Fitting a minibinder to a methionine-rich helix and a hydrophobic tail

How does a small protein hold on to a surface that is part greasy helix and part loop? That is the problem posed by the nucleoid-associated protein JYG24_04650 from Lentisphaerota. The site combines a helical stretch near the N-terminus, where flexible methionines mix with lysines and other polar residues, and a C-terminal tail that offers hydrophobic side chains and backbone hydrogen-bonding groups.

Target sequence: MFGNLGEMAGMMKKAKDIQKNLKNMKEEMAKAEFSGSCAGGKVEAVVSGDMIVKKVKIASEVTSDAELLEDMVTAAVNTAINNAKNAAQERMNEATGGLDIPGLF

Starting minibinder, 93 residues: SPLSPEEWAVLDGLVRLLESPDPDDRMYAAIIIILIVRALRVGLEDGRRLYRKIQRALARISGAPDHPLLVRMLEGMLEEVERRAAEEARRRA

Predicted starting complex, target first:
């Protein structure tokens, strides 16, 4: 059917736009950094958009209890990771125009 | 609804594009195939036939870094086709 071929051509154009947007998103996320903190900012973590921990900073005044410090670092890193995940989901939605493409997550 | 020979020619070309050495081409082809299958509401028989062609193409690029992602995407496509067909069968029963 000629009408179906026109619809297919429209889908090809849409797919090209989505592919370009996903490529741009990947580049942007690779450069992006996301932070998390605990204890009023005395423990901070920074992760990249590709989920690599870049830095952990610990203020000297919170180092007296190792188990508590371990928990604060874990919390800060998990906060940073969750922020990165939320940003990735939001940017994915923007890249696809809200279309659910199976398996892409 | 059955796919026409012209529609199959387009889809066959896209399946060949999955075998491209360029990962951008592979991603483009996967997205187009998924969108076309949805837009044309490709039926169960044609969807399974298309997936068998896709499986052969994916096997030829099994060493590509994006192969696991492409497999997940195109398996998801078949699952959507199968889910829709099952829902239609239930409504007719």

Structures and outcomes alike are computational: a prediction, not an experiment, decides each verdict. Each candidate adds substitutions to the baseline, the best design so far, and they carry forward only if they improve on it.

Do M27T and I31S compromise predicted recognition of the target? Both sit on binder helix 2, where M27 rests against target Q19 and I31 covers target A15, I18 and Q19.

Result: Yes, predicted recognition is compromised. No reliable bound arrangement emerges. Two smaller, polar side chains probably leave the target helix poorly covered, though their effects cannot be separated.

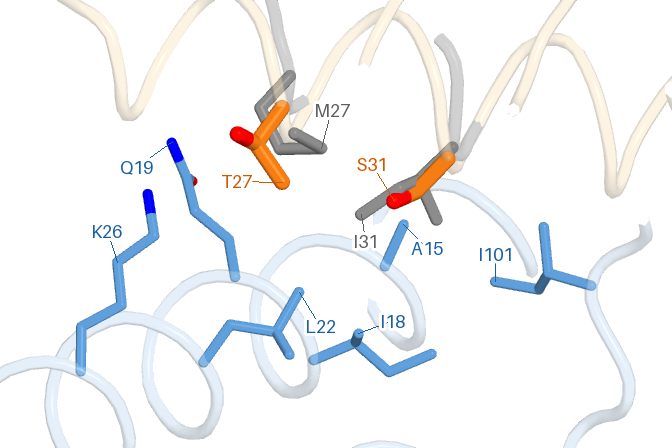
Binder substitutions M27T and I31S near target A15, I18 and Q19, with old side chains in gray, new ones in orange and target residues in blue. Each close-up shows one of several predicted models, with close polar atoms joined by dashes; only those that persist from model to model count as bonds in the text.

Are Y28W and I36N neutral as far as modelled binding goes? On binder helix 2, Y28 lies against target A15 and K16, and I36 meets target M8 and M11.

Result: No, they are predicted to be detrimental, and the binder's placement is uncertain. Asparagine is a poor chemical match for two methionines, and the larger tryptophan may also fit awkwardly.

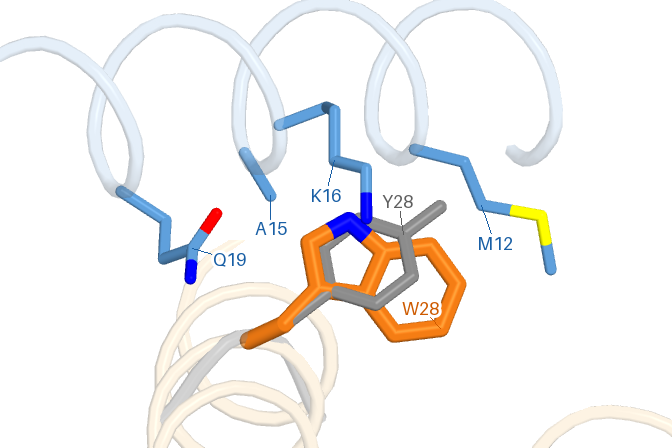
Binder substitution Y28W beside target M12, A15, K16 and Q19.

Would S4V and M73Y be expected to make binding worse or better? Binder S4, in a loop, grazes target M1, while M73 on binder helix 4 contacts G103 and L104 in the target's tail.

Result: Worse, according to the prediction, which offers no dependable complex. A rigid ring may follow the tail less easily than methionine does, but S4V could contribute too.

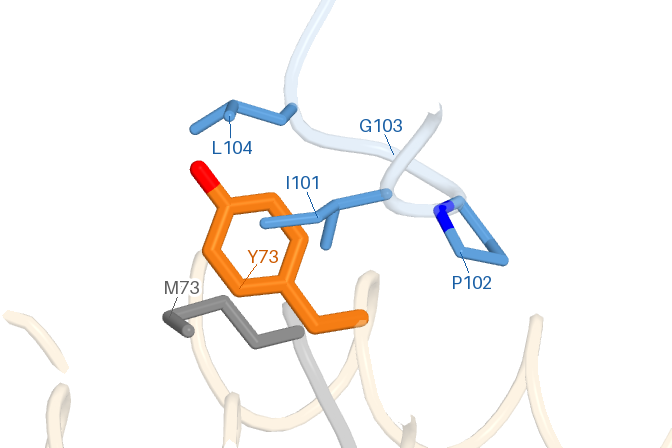
Binder substitution M73Y beside target I101, P102, G103 and L104.

Do Y28W and I34T compromise computed binding relative to the baseline? Binder Y28 touches target A15 and K16, and I34, further along helix 2, touches target P102.

Result: Yes, computed binding suffers, and the new contacts cannot be trusted. Tryptophan at 28 now appears in two losing candidates, which is suggestive, though threonine also offers the proline less nonpolar surface.

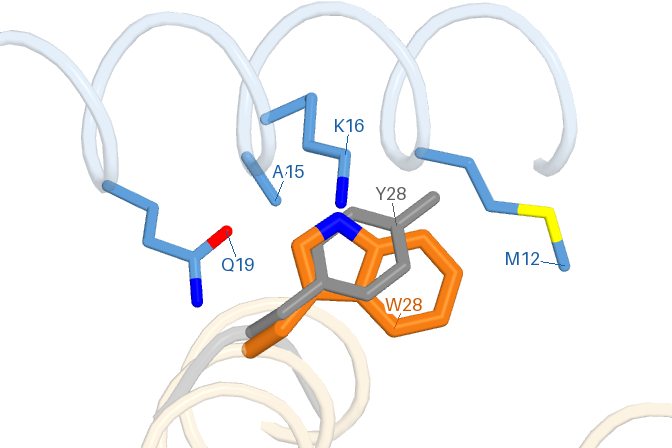
Binder substitution Y28W with target M12, A15, K16 and Q19.

Do L11V and L69I compromise modelled recognition? L11 on binder helix 1 only brushes target M8, while L69 on binder helix 4 leans on target L104.

Result: No, modelled recognition is essentially unaffected, and the baseline stays. Binder V11 still brushes the methionine, I69 lightly touches target G103 and L104, and binder M27 loses contact with target Q19. Both replacements remain aliphatic, which may explain the tolerance.

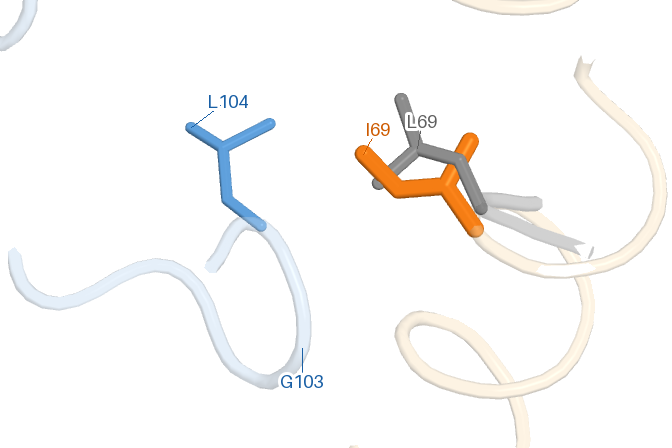
Binder substitution L69I next to target G103 and L104.

Are Y28M and I32L neutral for predicted binding? On binder helix 2, Y28 contacts target A15 and K16, and I32 contacts target M12 and A15.

Result: Yes, about neutral in the prediction, so neither is kept. Both new residues retain the old partners, and M28 also reaches target Q19. Binder E7 trades target N4 and M8 for M1. Position 28 seems to need nonpolar bulk more than it needs a ring.

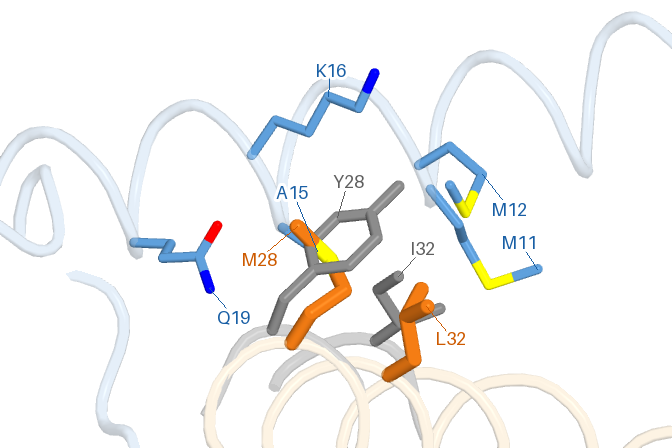
Binder substitutions Y28M and I32L facing target M12, A15, K16 and Q19.

Would L14G and E79R make modelled binding worse or better? L14 on binder helix 1 just reaches target M12, and E79 on binder helix 4 has no consistent target partner.

Result: Far better in the prediction, and both substitutions enter the baseline. Neither new residue makes a lasting target contact. Elsewhere, binder R72 gains a hydrogen bond to the backbone of target G103, binder I31 meets target I101, and binder D24 settles against target Q19, while binder E7 stops packing against target N4. Removing a leucine and reversing a charge may adjust how the binder's helices sit, but contacts at the substituted positions do not explain the gain.

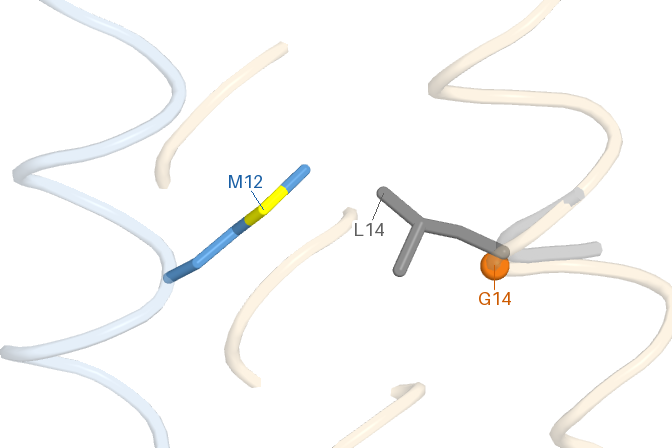
Binder substitution L14G near target M12.

Do D24N and E80I compromise predicted binding relative to this baseline? D24 on binder helix 2 nestles against target Q19 and K23, with a hydrogen bond to the first and a salt bridge to the second. E80 on binder helix 4 touches target P102.

Result: Yes, predicted binding is compromised. Binder N24 makes only a backbone hydrogen bond to target Q19, and binder Y28 loses touch with that glutamine. Since I80 still meets the proline, the likelier cause is that neutral asparagine cannot keep the salt bridge.

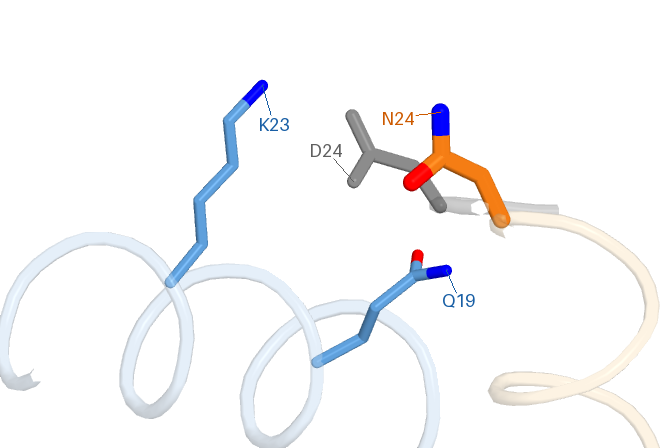
Binder substitution D24N beside target Q19 and K23.

Do S4F and L35D compromise computed recognition? The binder's loop residue S4 skims target M1, while L35 on helix 2 sits among target M11, K14, A15 and L99.

Result: Yes, computed recognition is severely compromised, with no credible bound arrangement. Burying a carboxylate in this largely nonpolar spot probably costs more than the nearby lysine can repay, although S4F is not tested alone.

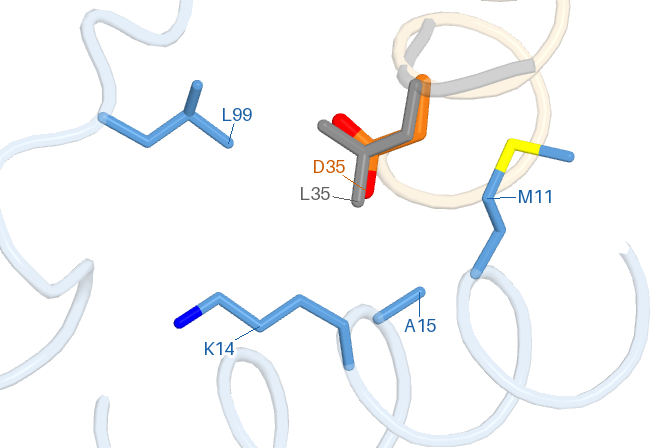
Binder substitution L35D among target M11, K14, A15 and L99.

Are E7N and R72L neutral for modelled binding? E7 on binder helix 1 lies against target M8, and R72 on binder helix 4 donates a hydrogen bond to the backbone of target G103.

Result: No, they are modelled as detrimental. Binder N7 turns to target M1 and hydrogen bonds to its backbone, while L72 still touches the glycine but loses the hydrogen bond. Binder L40 picks up target F2, and binder I31 lets go of target I101. The gains at the target's N-terminus apparently fail to offset the losses.

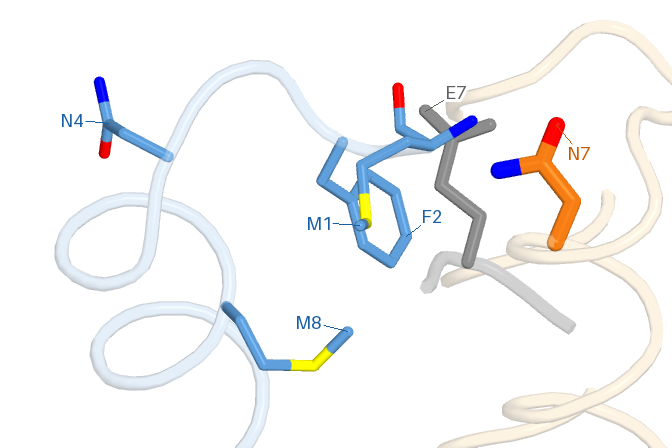
Binder substitution E7N near target M1, F2, N4 and M8.

Would E7D and I32A make predicted binding worse or better? Binder E7 contacts target M8, and binder I32 contacts target M12 and A15.

Result: Better, by the prediction, and both join the baseline. Binder D7 keeps the methionine contact, and it also packs against and hydrogen bonds to target N4. Binder A32 only grazes its old partners, and binder A39 gains contact with target E7. The three contacts that arrived with L14G and E79R disappear, so they seem dispensable here. Shorter side chains may let the target helix seat more comfortably.

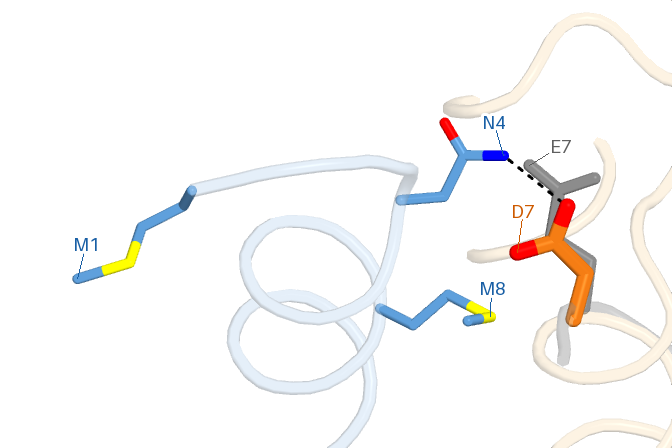
Binder substitution E7D near target M1, N4 and M8.

Do D7E and R38K compromise computed binding relative to the updated baseline? Binder D7 engages target N4 and M8, while R38 on helix 2 hydrogen bonds to the backbone of target D100.

Result: No, computed binding roughly matches the baseline, which stays. Both replacements keep their charges and hydrogen bonds, and binder E6 gains contact with target L5. Restoring glutamate at so little cost hints that I32A matters in the previous gain, though R38K clouds the comparison.

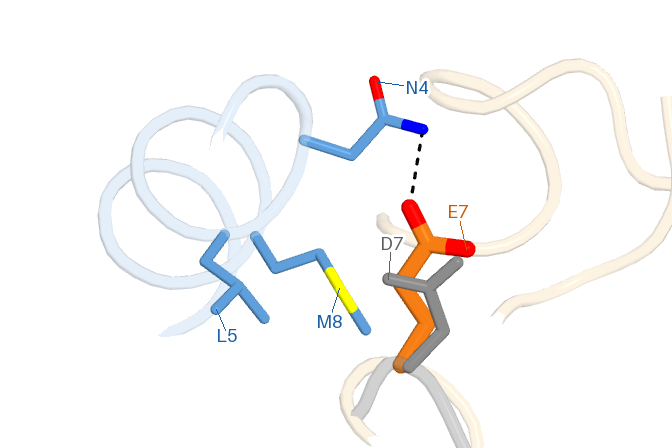
Binder substitution D7E beside target N4, L5 and M8.

Do A39S and M73Y compromise predicted recognition? A39 on binder helix 2 faces target E7 and M11, and binder M73 lies along target G103 and L104.

Result: Yes, predicted recognition declines. Binder S39 adds a hydrogen bond to target E7, Y73 keeps the tail contacts, and binder I34, I36 and R72 gain interactions, but binder L69 loses target L104. Extra contacts do not guarantee improvement. Tyrosine, now present in two losing candidates at this position, may disturb the packing around the tail.

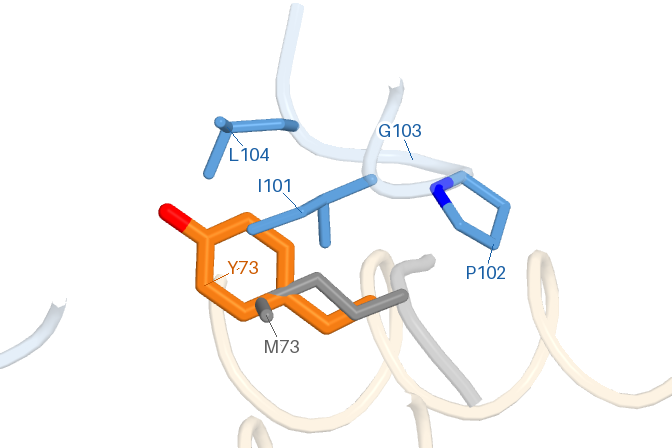
Binder substitution M73Y with target I101, P102, G103 and L104.

Are V10G and I31W neutral as far as computed binding goes? V10 on binder helix 1 touches target M8, and binder I31 fits against target A15, I18 and Q19.

Result: No, they are computed to be strongly detrimental, and the binder finds no convincing placement. Tryptophan may overfill the space at 31, while glycine removes a nonpolar side chain and tends to weaken helices.

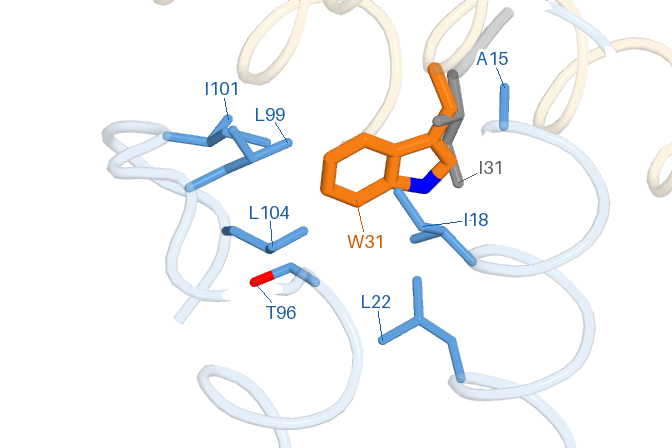
Binder substitution I31W among target A15, I18, L22, L99, I101 and L104.

Would D24G and R38V be expected to make binding worse or better? Binder D24 makes polar links to target Q19 and K23, and binder R38 to the backbone of target D100.

Result: Far worse in the prediction, and the binder shifts on the target. G24 has no consistent partner, and V38 rests against target T96 instead. Binder I34 gains target I101, but binder D7 loses target N4 and binder A39 loses target E7. Polar links near the two ends of helix 2 probably help hold it in register.

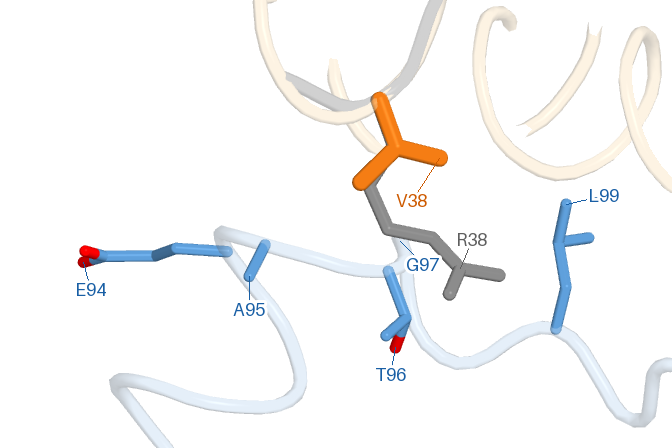
Binder substitution R38V near target A95, T96, G97 and L99, with the old binder superimposed on the new pose.

Do Y28D and L40N compromise modelled binding relative to the baseline? On binder helix 2, Y28 now spans target M12, A15, K16 and Q19, and L40 contacts target N4, E7 and M8.

Result: Yes, modelled binding falls sharply. Binder D28 forms a salt bridge with target K16 and a hydrogen bond with target Q19, but gives up target M12 and A15. Binder N40 scarcely reaches target E7, and its neighbor A39 loses its contacts. The new polar links seem a poor exchange for the lost hydrophobic packing.

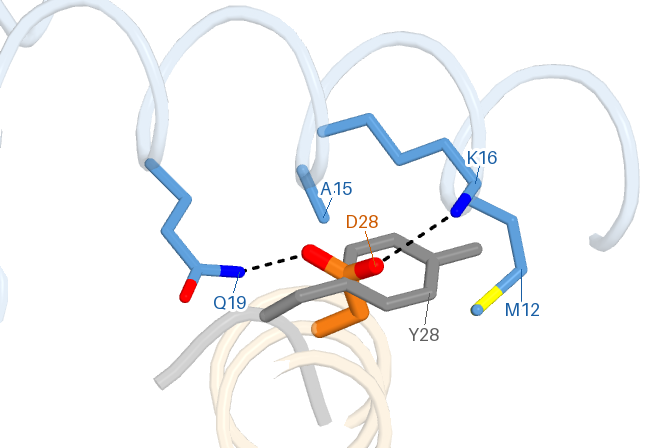
Binder substitution Y28D facing target M12, A15, K16 and Q19.

Do I31R and L69V compromise predicted recognition? Binder I31 covers target A15, I18 and Q19, and binder L69 touches target L104.

Result: Yes, predicted recognition is badly compromised, leaving no trustworthy complex to inspect. A long, charged arginine in a mostly nonpolar space is the likelier culprit, though the shorter valine may also lose its reach to the tail.

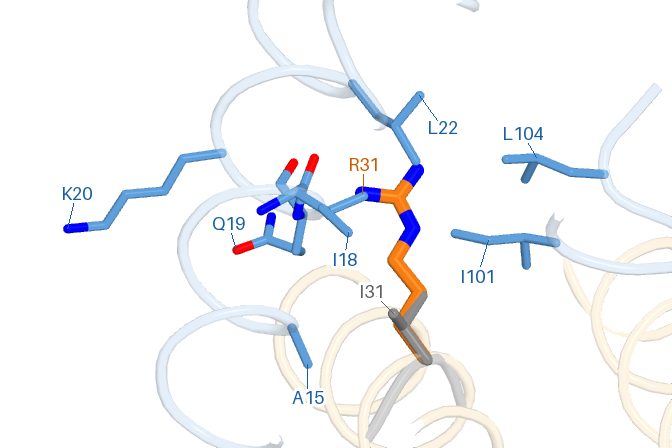
Binder substitution I31R near target A15, I18, Q19 and L22, with the variant superimposed on the earlier design's pose.

The best design overall carries E7D, L14G, I32A and E79R. It is predicted to bind far better than the start, with a confidently modelled interface.

Final sequence: SPLSPEDWAVLDGGVRLLESPDPDDRMYAAIAIILIVRALRVGLEDGRRLYRKIQRALARISGAPDHPLLVRMLEGMLREVERRAAEEARRRA

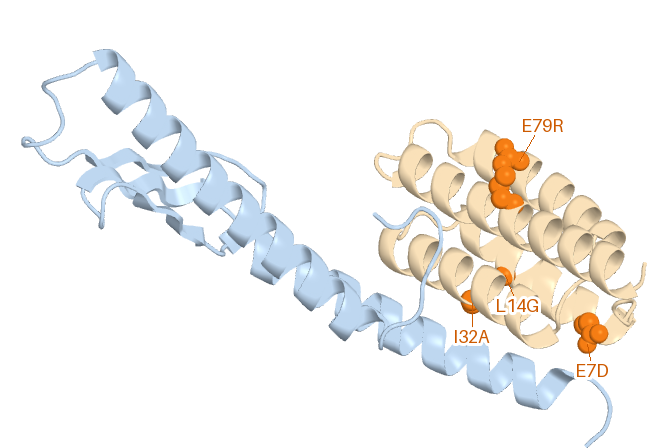
The whole final complex, with the target in pale blue, the binder in pale orange and side chains that differ from the start as orange spheres.

For this target, the predictions favor a hydrophobic face on binder helix 2. That means isoleucine at 31 against target A15 and I18, leucine at 35 against target M11, and tyrosine or methionine at 28, supported by binder I34, I36, A39 and L40. Position 32 can be as small as alanine. On binder helix 4, an aliphatic residue at 69 and a flexible methionine at 73 suit the tail around target L104.

Around that face, the predictions favor polar anchors on the binder: aspartate at 24 for target Q19 and K23, arginine or lysine at 38 for the backbone of target D100, and an acidic residue at 7 for target N4. They also favor binder G14 and R79 as a pair, for reasons that remain unclear. Since every substitution comes with a partner, these preferences are inferences, but the predictions argue against putting charged or polar groups in the hydrophobic face, crowding it with larger rings, or stripping away its anchors.